The target is a class I SAM-dependent DNA methyltransferase from Pedobacter panaciterrae.

Target sequence: MAKPKTSIAAVYDKVAKKYAVQFKDELQEKPLDRLLLEAFAKENKRKGTLIDLGCGPGQTTRFLKDAGQTEITGLDLSPEMISQAKKLHPDIDFQTGDLLTLTLPENTYGSAIAFYAIVHFYPDQLPQVFTQVHKILKPKAQFLLSFHCGDKFIHLDEWFDEKVDIDFYMFDPDQVIQSLKDAGFEIKDALVRYPYPSEHQTQRAYIKCVKSRK

Starting minibinder sequence: DDDDDQFVIRFRRNLRDDDDDDDDDDRKFFRELLREIAKLANERSDEDDDDIIAKIVDDLLGLKPDERAEFDFGNFEVEIDRDEDSIRIEIFER

Predicted complex (target, then binder):
Amino acid sequence: MAKPKTSIAAVYDKVAKKYAVQFKDELQEKPLDRLLLEAFAKENKRKGTLIDLGCGPGQTTRFLKDAGQTEITGLDLSPEMISQAKKLHPDIDFQTGDLLTLTLPENTYGSAIAFYAIVHFYPDQLPQVFTQVHKILKPKAQFLLSFHCGDKFIHLDEWFDEKVDIDFYMFDPDQVIQSLKDAGFEIKDALVRYPYPSEHQTQRAYIKCVKSRK
Amino acid sequence: DDDDDQFVIRFRRNLRDDDDDDDDDDRKFFRELLREIAKLANERSDEDDDDIIAKIVDDLLGLKPDERAEFDFGNFEVEIDRDEDSIRIEIFER
């Protein structure tokens, strides 16, 4: 069972400043991630607003805007992450929100990303998350997400010198794909890669999908 | 712990009703994708790989349904499979 959202938000609130410093330039060492994000921005920049789900302090949001996706907003569960994002990127709109219970208007966004944003959900919660994302997207809108491959989790008792109690879950790409299809998405691209030396040593999955007309 | 984990990179694209038919954009994307995949897989300079990558992209863009291609790429094998509505690229370490 996933931890309550207040517990997860409280952990990220504690570490938000140090997290923002640590991950400011994370994409510099991830050339494949940059390629996928640049291509996504190019495909979607004329299709309306992109929403960055689980945006943290906004480094990926900024990257997409600089790549040409000028209509962009970010959403994160942690109010302190949003505070950091607004401070670091004052030209971008950011808001708090919970992926399980989005209160955003239906059929509004032209595209979405969720880069490592599902890591605190159990697999049986993914259908609800993806149903929420599907609801806010325009017909035929694209959705790009990433996650760690595996059937385990990582537990931390300490993070950025703070006492914490948090788990990070890994997923089977085929199960994620099935959950996306069940929520009404069609799969366009799927990629699995080995980790770069500078990151946690898990295989990484990237899935691009499209909201079906139905 | 078995042969199912031997791939280094696996990519699949479904070829559906996307009306973006700009072959130059597709060529550039696949060239860059293959360059980064090959660099990640073997951690070598990609300068030596540009001619091989260009050939792989030409062959990939020219594959018809039910065709496949294989290439040797350093210590790695690149397999490309085209079926009716998708392309799959897999890279294995030998």

All structures here are computer models, and the binding outcomes drawn from them are predictions, not measurements.

What happens when the starting binder, the first baseline, takes I9L, R13A and E32K? Its I9 rests against target R193, R13 forms a salt bridge with target D189, and E32 touches target L35.

Prediction: The modelled interaction gets much weaker. L9 shifts to target L191, K32 still meets L35, and A13 loses the salt bridge. Binder V8 also loses its backbone hydrogen bond to target Y194. The missing charge pair is a plausible cause, though the substitutions are not tested separately.

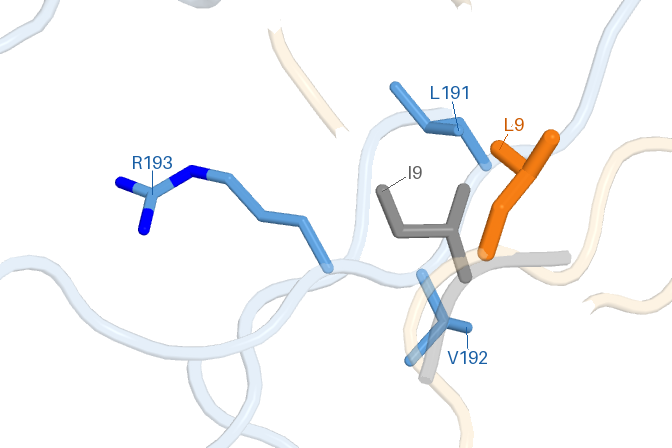
I9L beside target L191, V192 and R193, with the old side chain gray, the new one orange and target residues blue. Dashes in these pictures mark polar contacts in a single prediction; the discussion ignores those that don't recur across predictions.

How do R12K and F29Y fare? The binder's strand residue R12 bonds backbone to backbone with target A190, while its helix residue F29 lies against target L35 and A39.

Prediction: Predicted affinity is about the same, and the baseline stays. Both sets of contacts survive, probably because lysine offers the same backbone and tyrosine keeps the aromatic ring.

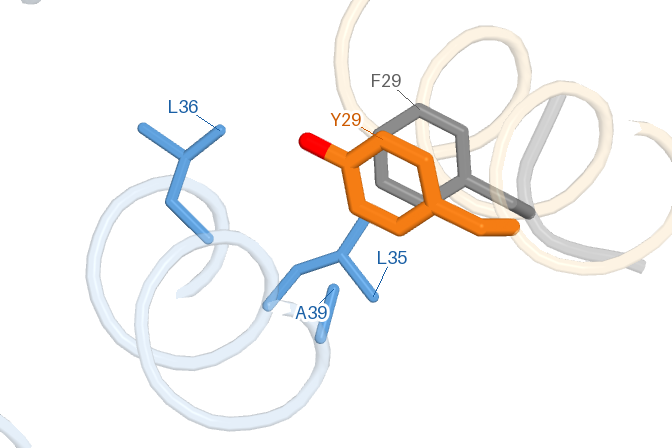
F29Y with target L35, L36 and A39.

What about R13Q with D25N? Binder R13 and D25 form salt bridges with target D189 and K42, respectively.

Prediction: This mutant is expected to be a far weaker binder, and it cannot be placed reliably on the target. Neutral amides cannot form salt bridges, so either lost charge could be responsible.

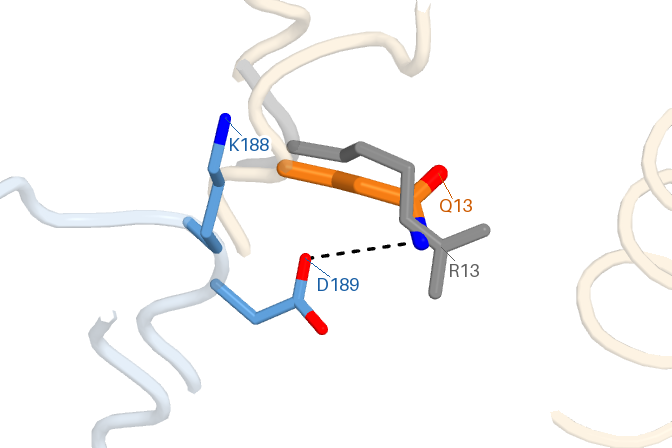
R13Q with target K188 and D189.

What do R12G, D25W and E36M do together? In the baseline, R12 pairs with the backbone of target A190, D25 with the charge of target K42, and E36 touches target P31.

Prediction: Predicted affinity is much lower, with no dependable bound structure. Glycine may loosen the strand, and tryptophan replaces a charge partner with bulk, but the blame cannot be divided.

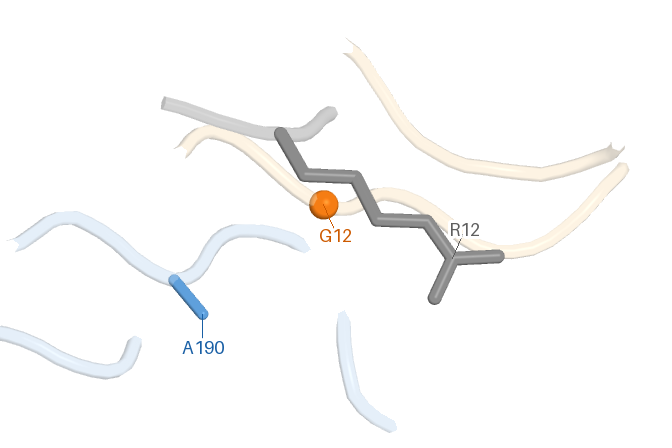
R12G with target A190.

What follows from F7E and R12I? The binder's loop residue F7 leans on target V192 and makes a backbone hydrogen bond to target Y194; R12 bonds to target A190.

Prediction: The modelled interaction is essentially unchanged, so neither substitution is kept. E7 only grazes target Y194 and Q203, while binder Q6 picks up contact with Y194, perhaps compensating. I12 keeps the backbone bond, which needs no arginine.

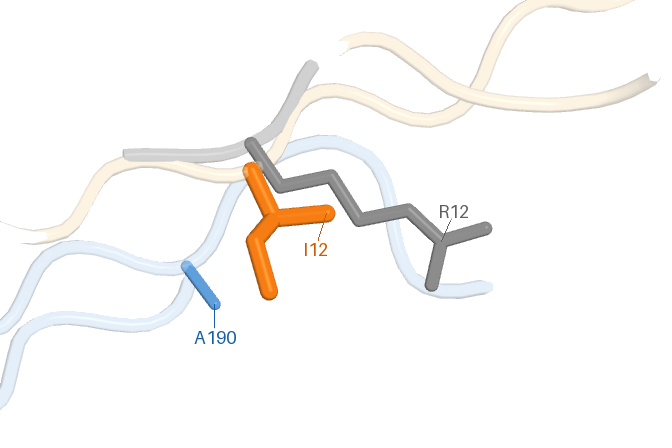
R12I with target A190.

How does the binder respond to F11S and L40W? Its F11 covers target D189 and L191, and its L40 meets target Y196.

Prediction: A far weaker binder is expected, and its position on the target is uncertain. Serine gives up a broad nonpolar surface, while tryptophan may be too large for the space by Y196.

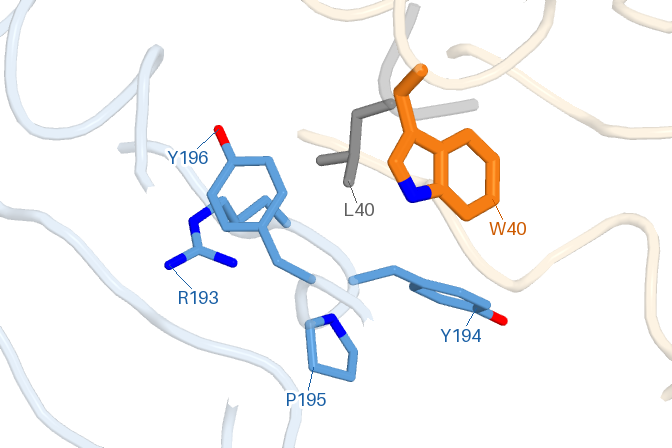
L40W, laid onto the earlier design's pose, with target R193, Y194, P195 and Y196.

What if R12K, R13Y and L40Q are combined? The original residues contact target A190, D189 and Y196, respectively.

Prediction: The modelled interaction gets much weaker, and no convincing complex emerges. Since R12K was tolerated earlier, suspicion falls on the lost charge at 13 or the polar glutamine replacing leucine at 40.

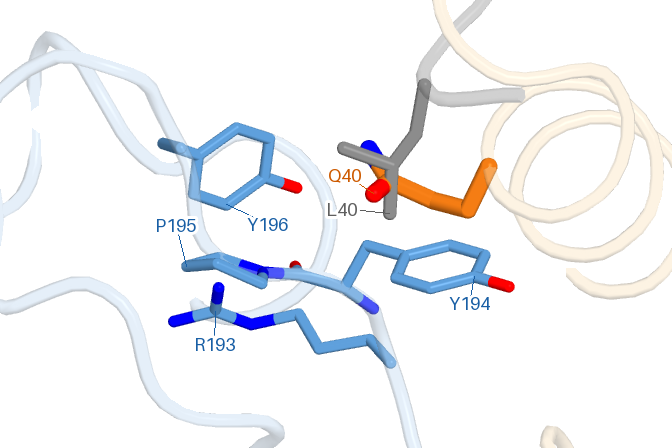
L40Q with target R193, Y194, P195 and Y196.

What is the effect of D18L and L33Q? The binder's loop residue D18 only brushes target K188, and its helix residue L33 sits against target L35.

Prediction: Predicted affinity is far lower, without a trustworthy binding mode. Glutamine probably suits the target's leucine-rich helix poorly, although D18L may contribute.

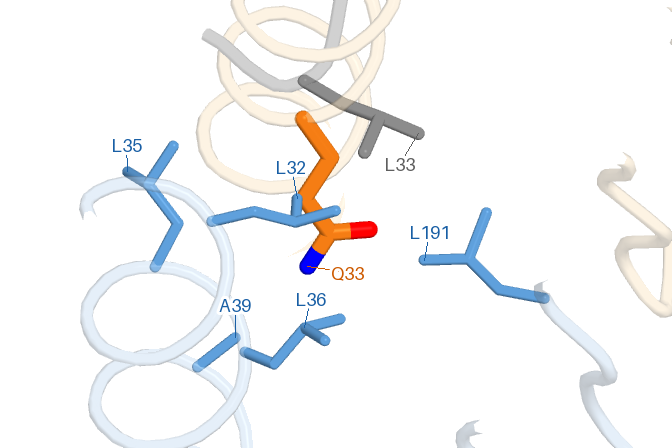
L33Q with target L32, L35, L36, A39 and L191.

Where do F11G, R12H and D25T lead? Binder F11 lies on target D189 and L191, R12 bonds to target A190, and D25 pairs with target K42.

Prediction: The mutant is expected to be a much weaker binder, with its placement unresolved. Removing the side chain at 11 and the charge at 25 probably strips support from both the binder's strand and its helix.

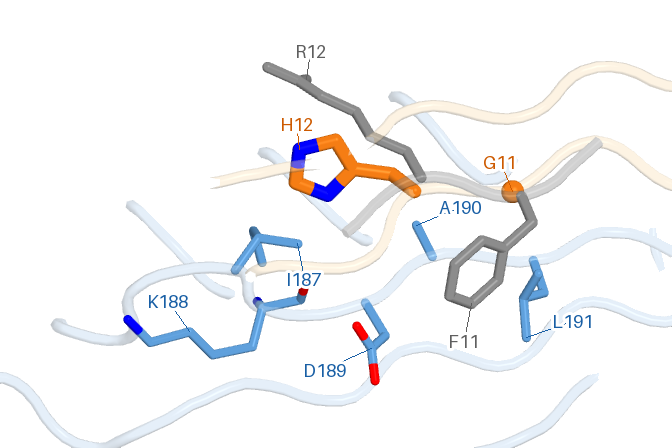
R12H and F11G with target I187, K188, D189, A190 and L191.

How do F11L, R13H and N14G perform? Binder F11 touches target D189 and L191, R13 pairs with D189, and N14 hydrogen-bonds to the backbones of target I187 and K188.

Prediction: The modelled interaction gets weaker. L11 reaches only L191, H13 makes a hydrogen bond to D189 in place of the salt bridge, and G14 holds only the K188 bond. These small losses may add up.

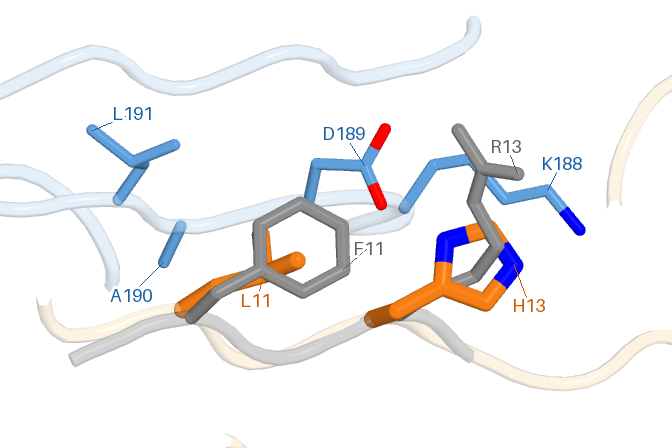
F11L and R13H with target K188, D189, A190 and L191.

What does F11L do alongside E36P? Binder F11 meets target D189 and L191, while E36 touches target P31 from the binder's helix.

Prediction: Predicted affinity is lower. L11 keeps both partners, but P36 makes no lasting contact, and binder L40 leaves target Y196. Proline lacks the backbone NH that a helix needs, so local distortion is a likely explanation.

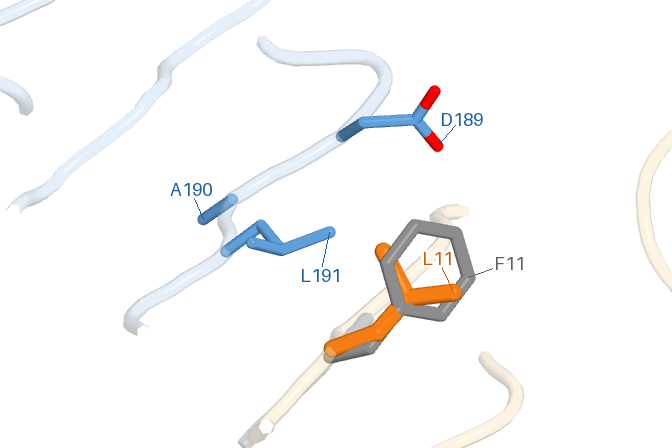
F11L with target D189, A190 and L191.

What comes of I9L with N14D? Binder I9 contacts target R193, and N14 bonds to the backbones of target I187 and K188.

Prediction: The modelled interaction holds roughly steady, and the baseline stands. L9 moves to target L191, and D14 gives up the I187 bond but adds contact with K188. This suggests that I9L was not the main problem in the first mutant.

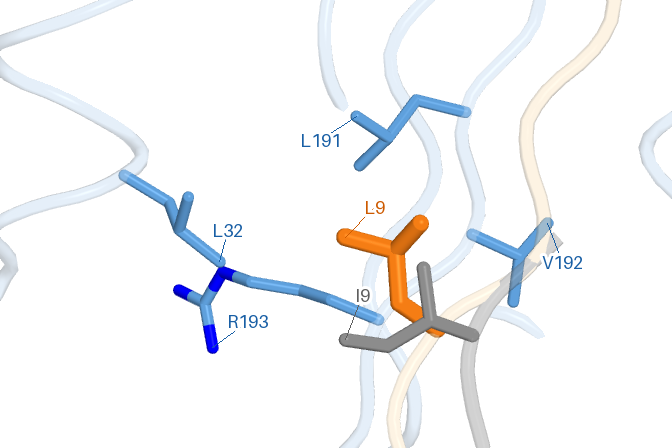
I9L with target L32, L191, V192 and R193.

And F11L paired with N14H? The baseline's F11 rests on target D189 and L191, and its N14 bonds to target I187 and K188.

Prediction: Predicted affinity hardly changes, and neither substitution is adopted. L11 touches L191, while H14 lies against I187 and K188 and retains the K188 backbone bond. Leucine seems adequate at 11, pointing to its companion substitutions in the earlier F11L mutants.

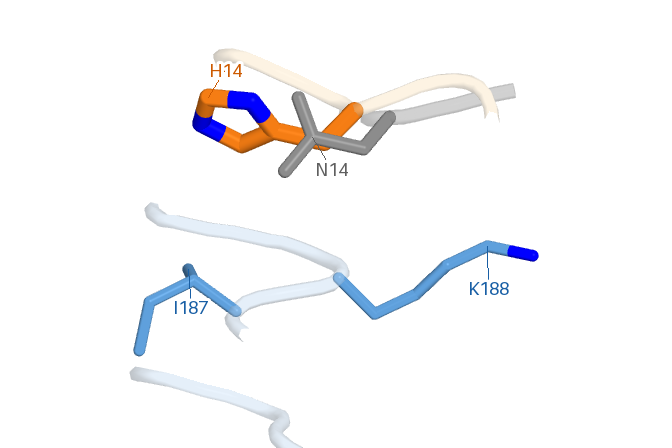
N14H with target I187 and K188.

What happens with R12V, D21I and L33M? Binder R12 bonds to the backbone of target A190, loop residue D21 has no persistent target contact, and L33 meets target L35.

Prediction: This mutant is expected to be a stronger binder and becomes the baseline. V12 keeps the backbone bond, I21 finds no steady partner, and M33 lightly touches target L32 and L35. Valine's preference for strands might help, but the contacts do not explain the gain.

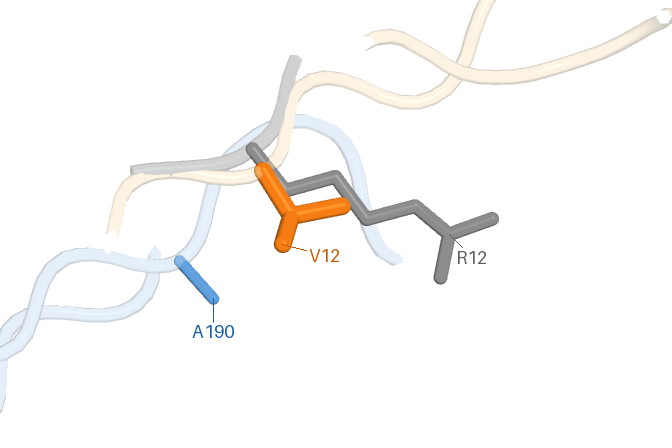
R12V with target A190.

How do V12A and E36N affect this baseline? Its V12 bonds to target A190, and its E36 touches target P31.

Prediction: Predicted affinity stays about level, so the baseline is retained. A12 preserves the backbone bond, and N36 contacts target P31 and L32. Neither position appears to depend on its exact side chain.

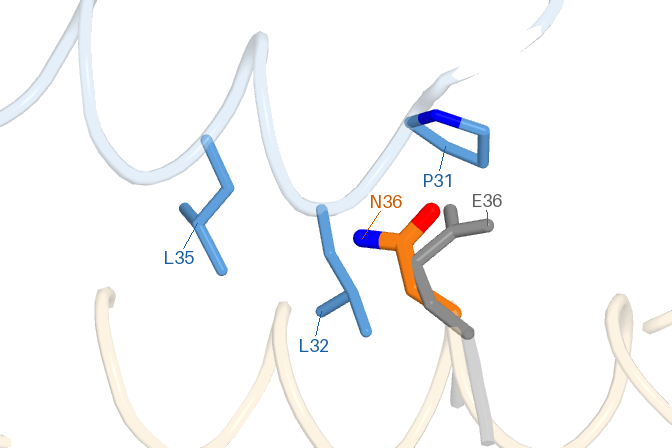
E36N with target P31, L32 and L35.

What about V8Y and D18E? In the baseline, V8 only skims target V192, R193 and Y194, and D18 has no stable target contact.

Prediction: The modelled interaction gets stronger, and both substitutions enter the baseline. Y8 bonds backbone to backbone with Y194, as V8 did at the start, and binder I37 gains contact with target L32. E18 has no steady partner. Firmer strand pairing may be the reason, though neither substitution is isolated.

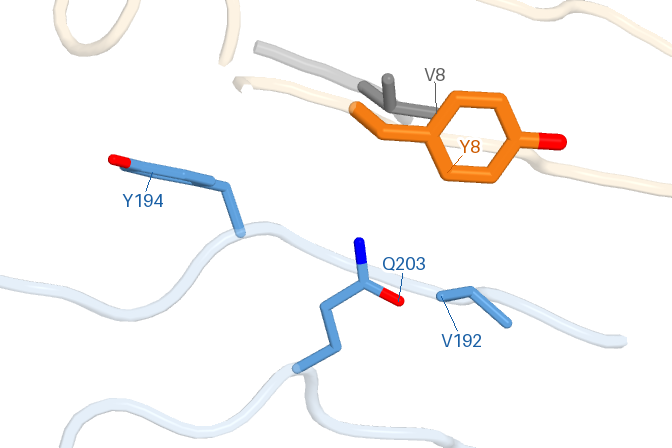
V8Y with target V192, Y194 and Q203.

What do R13H and D17N change? Binder R13 forms its salt bridge with target D189 while sitting near the like charges of target K188 and K208; D17 has no regular target contact.

Prediction: Predicted affinity is lower, and the baseline remains. H13 offers D189 only a hydrogen bond, and N17 still lacks a partner. The salt bridge seems to outweigh repulsion from the lysines, consistent with every other replacement of R13.

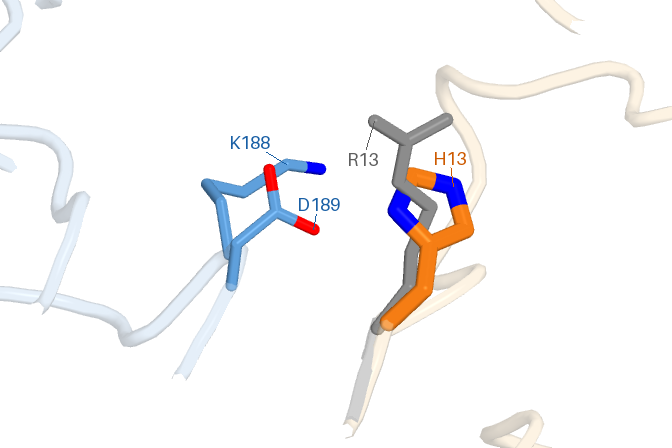
R13H with target K188 and D189.

The best design overall carries V8Y, R12V, D18E, D21I and L33M. It is expected to be a far stronger binder than the start, and its interface is modelled with confidence.

Final sequence: DDDDDQFYIRFVRNLRDEDDIDDDDDRKFFREMLREIAKLANERSDEDDDDIIAKIVDDLLGLKPDERAEFDFGNFEVEIDRDEDSIRIEIFER

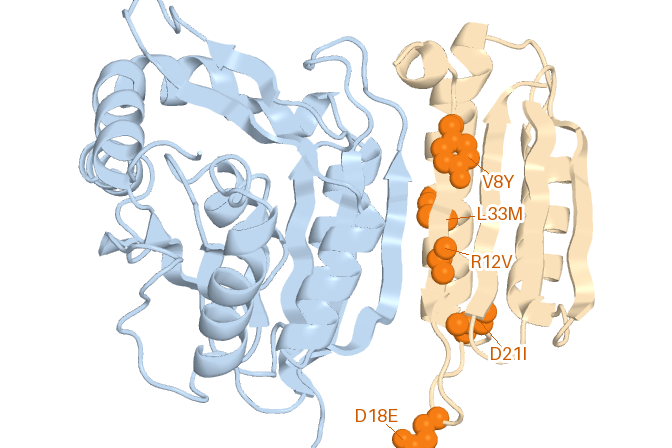
The whole final complex, with the target pale blue, the binder pale orange and side chains that differ from the start as orange spheres.

For this target, the predictions favor a binder strand that pairs through the backbones of positions 8, 10, 12 and 14 with target Y194, V192, A190 and K188. Side chains can vary here: valine, isoleucine, alanine, lysine and arginine are all tolerated at 12. Between these positions, the models favor an aliphatic residue at 9, phenylalanine or leucine at 11 against target L191, and arginine at 13 for target D189.

On the binder's helix, they favor aspartate at 25 for target K42, an aromatic ring at 29 against target L35 and A39, methionine or leucine at 33 near target L32 and L35, and leucine at 40 against target Y196.

The predictions argue against losing the charge at 13 or 25, tiny residues at 11, glycine at 12, glutamine at 33 or 40, tryptophan at 40 and proline at 36. Each of these appears only alongside other substitutions, so its individual cost remains an inference.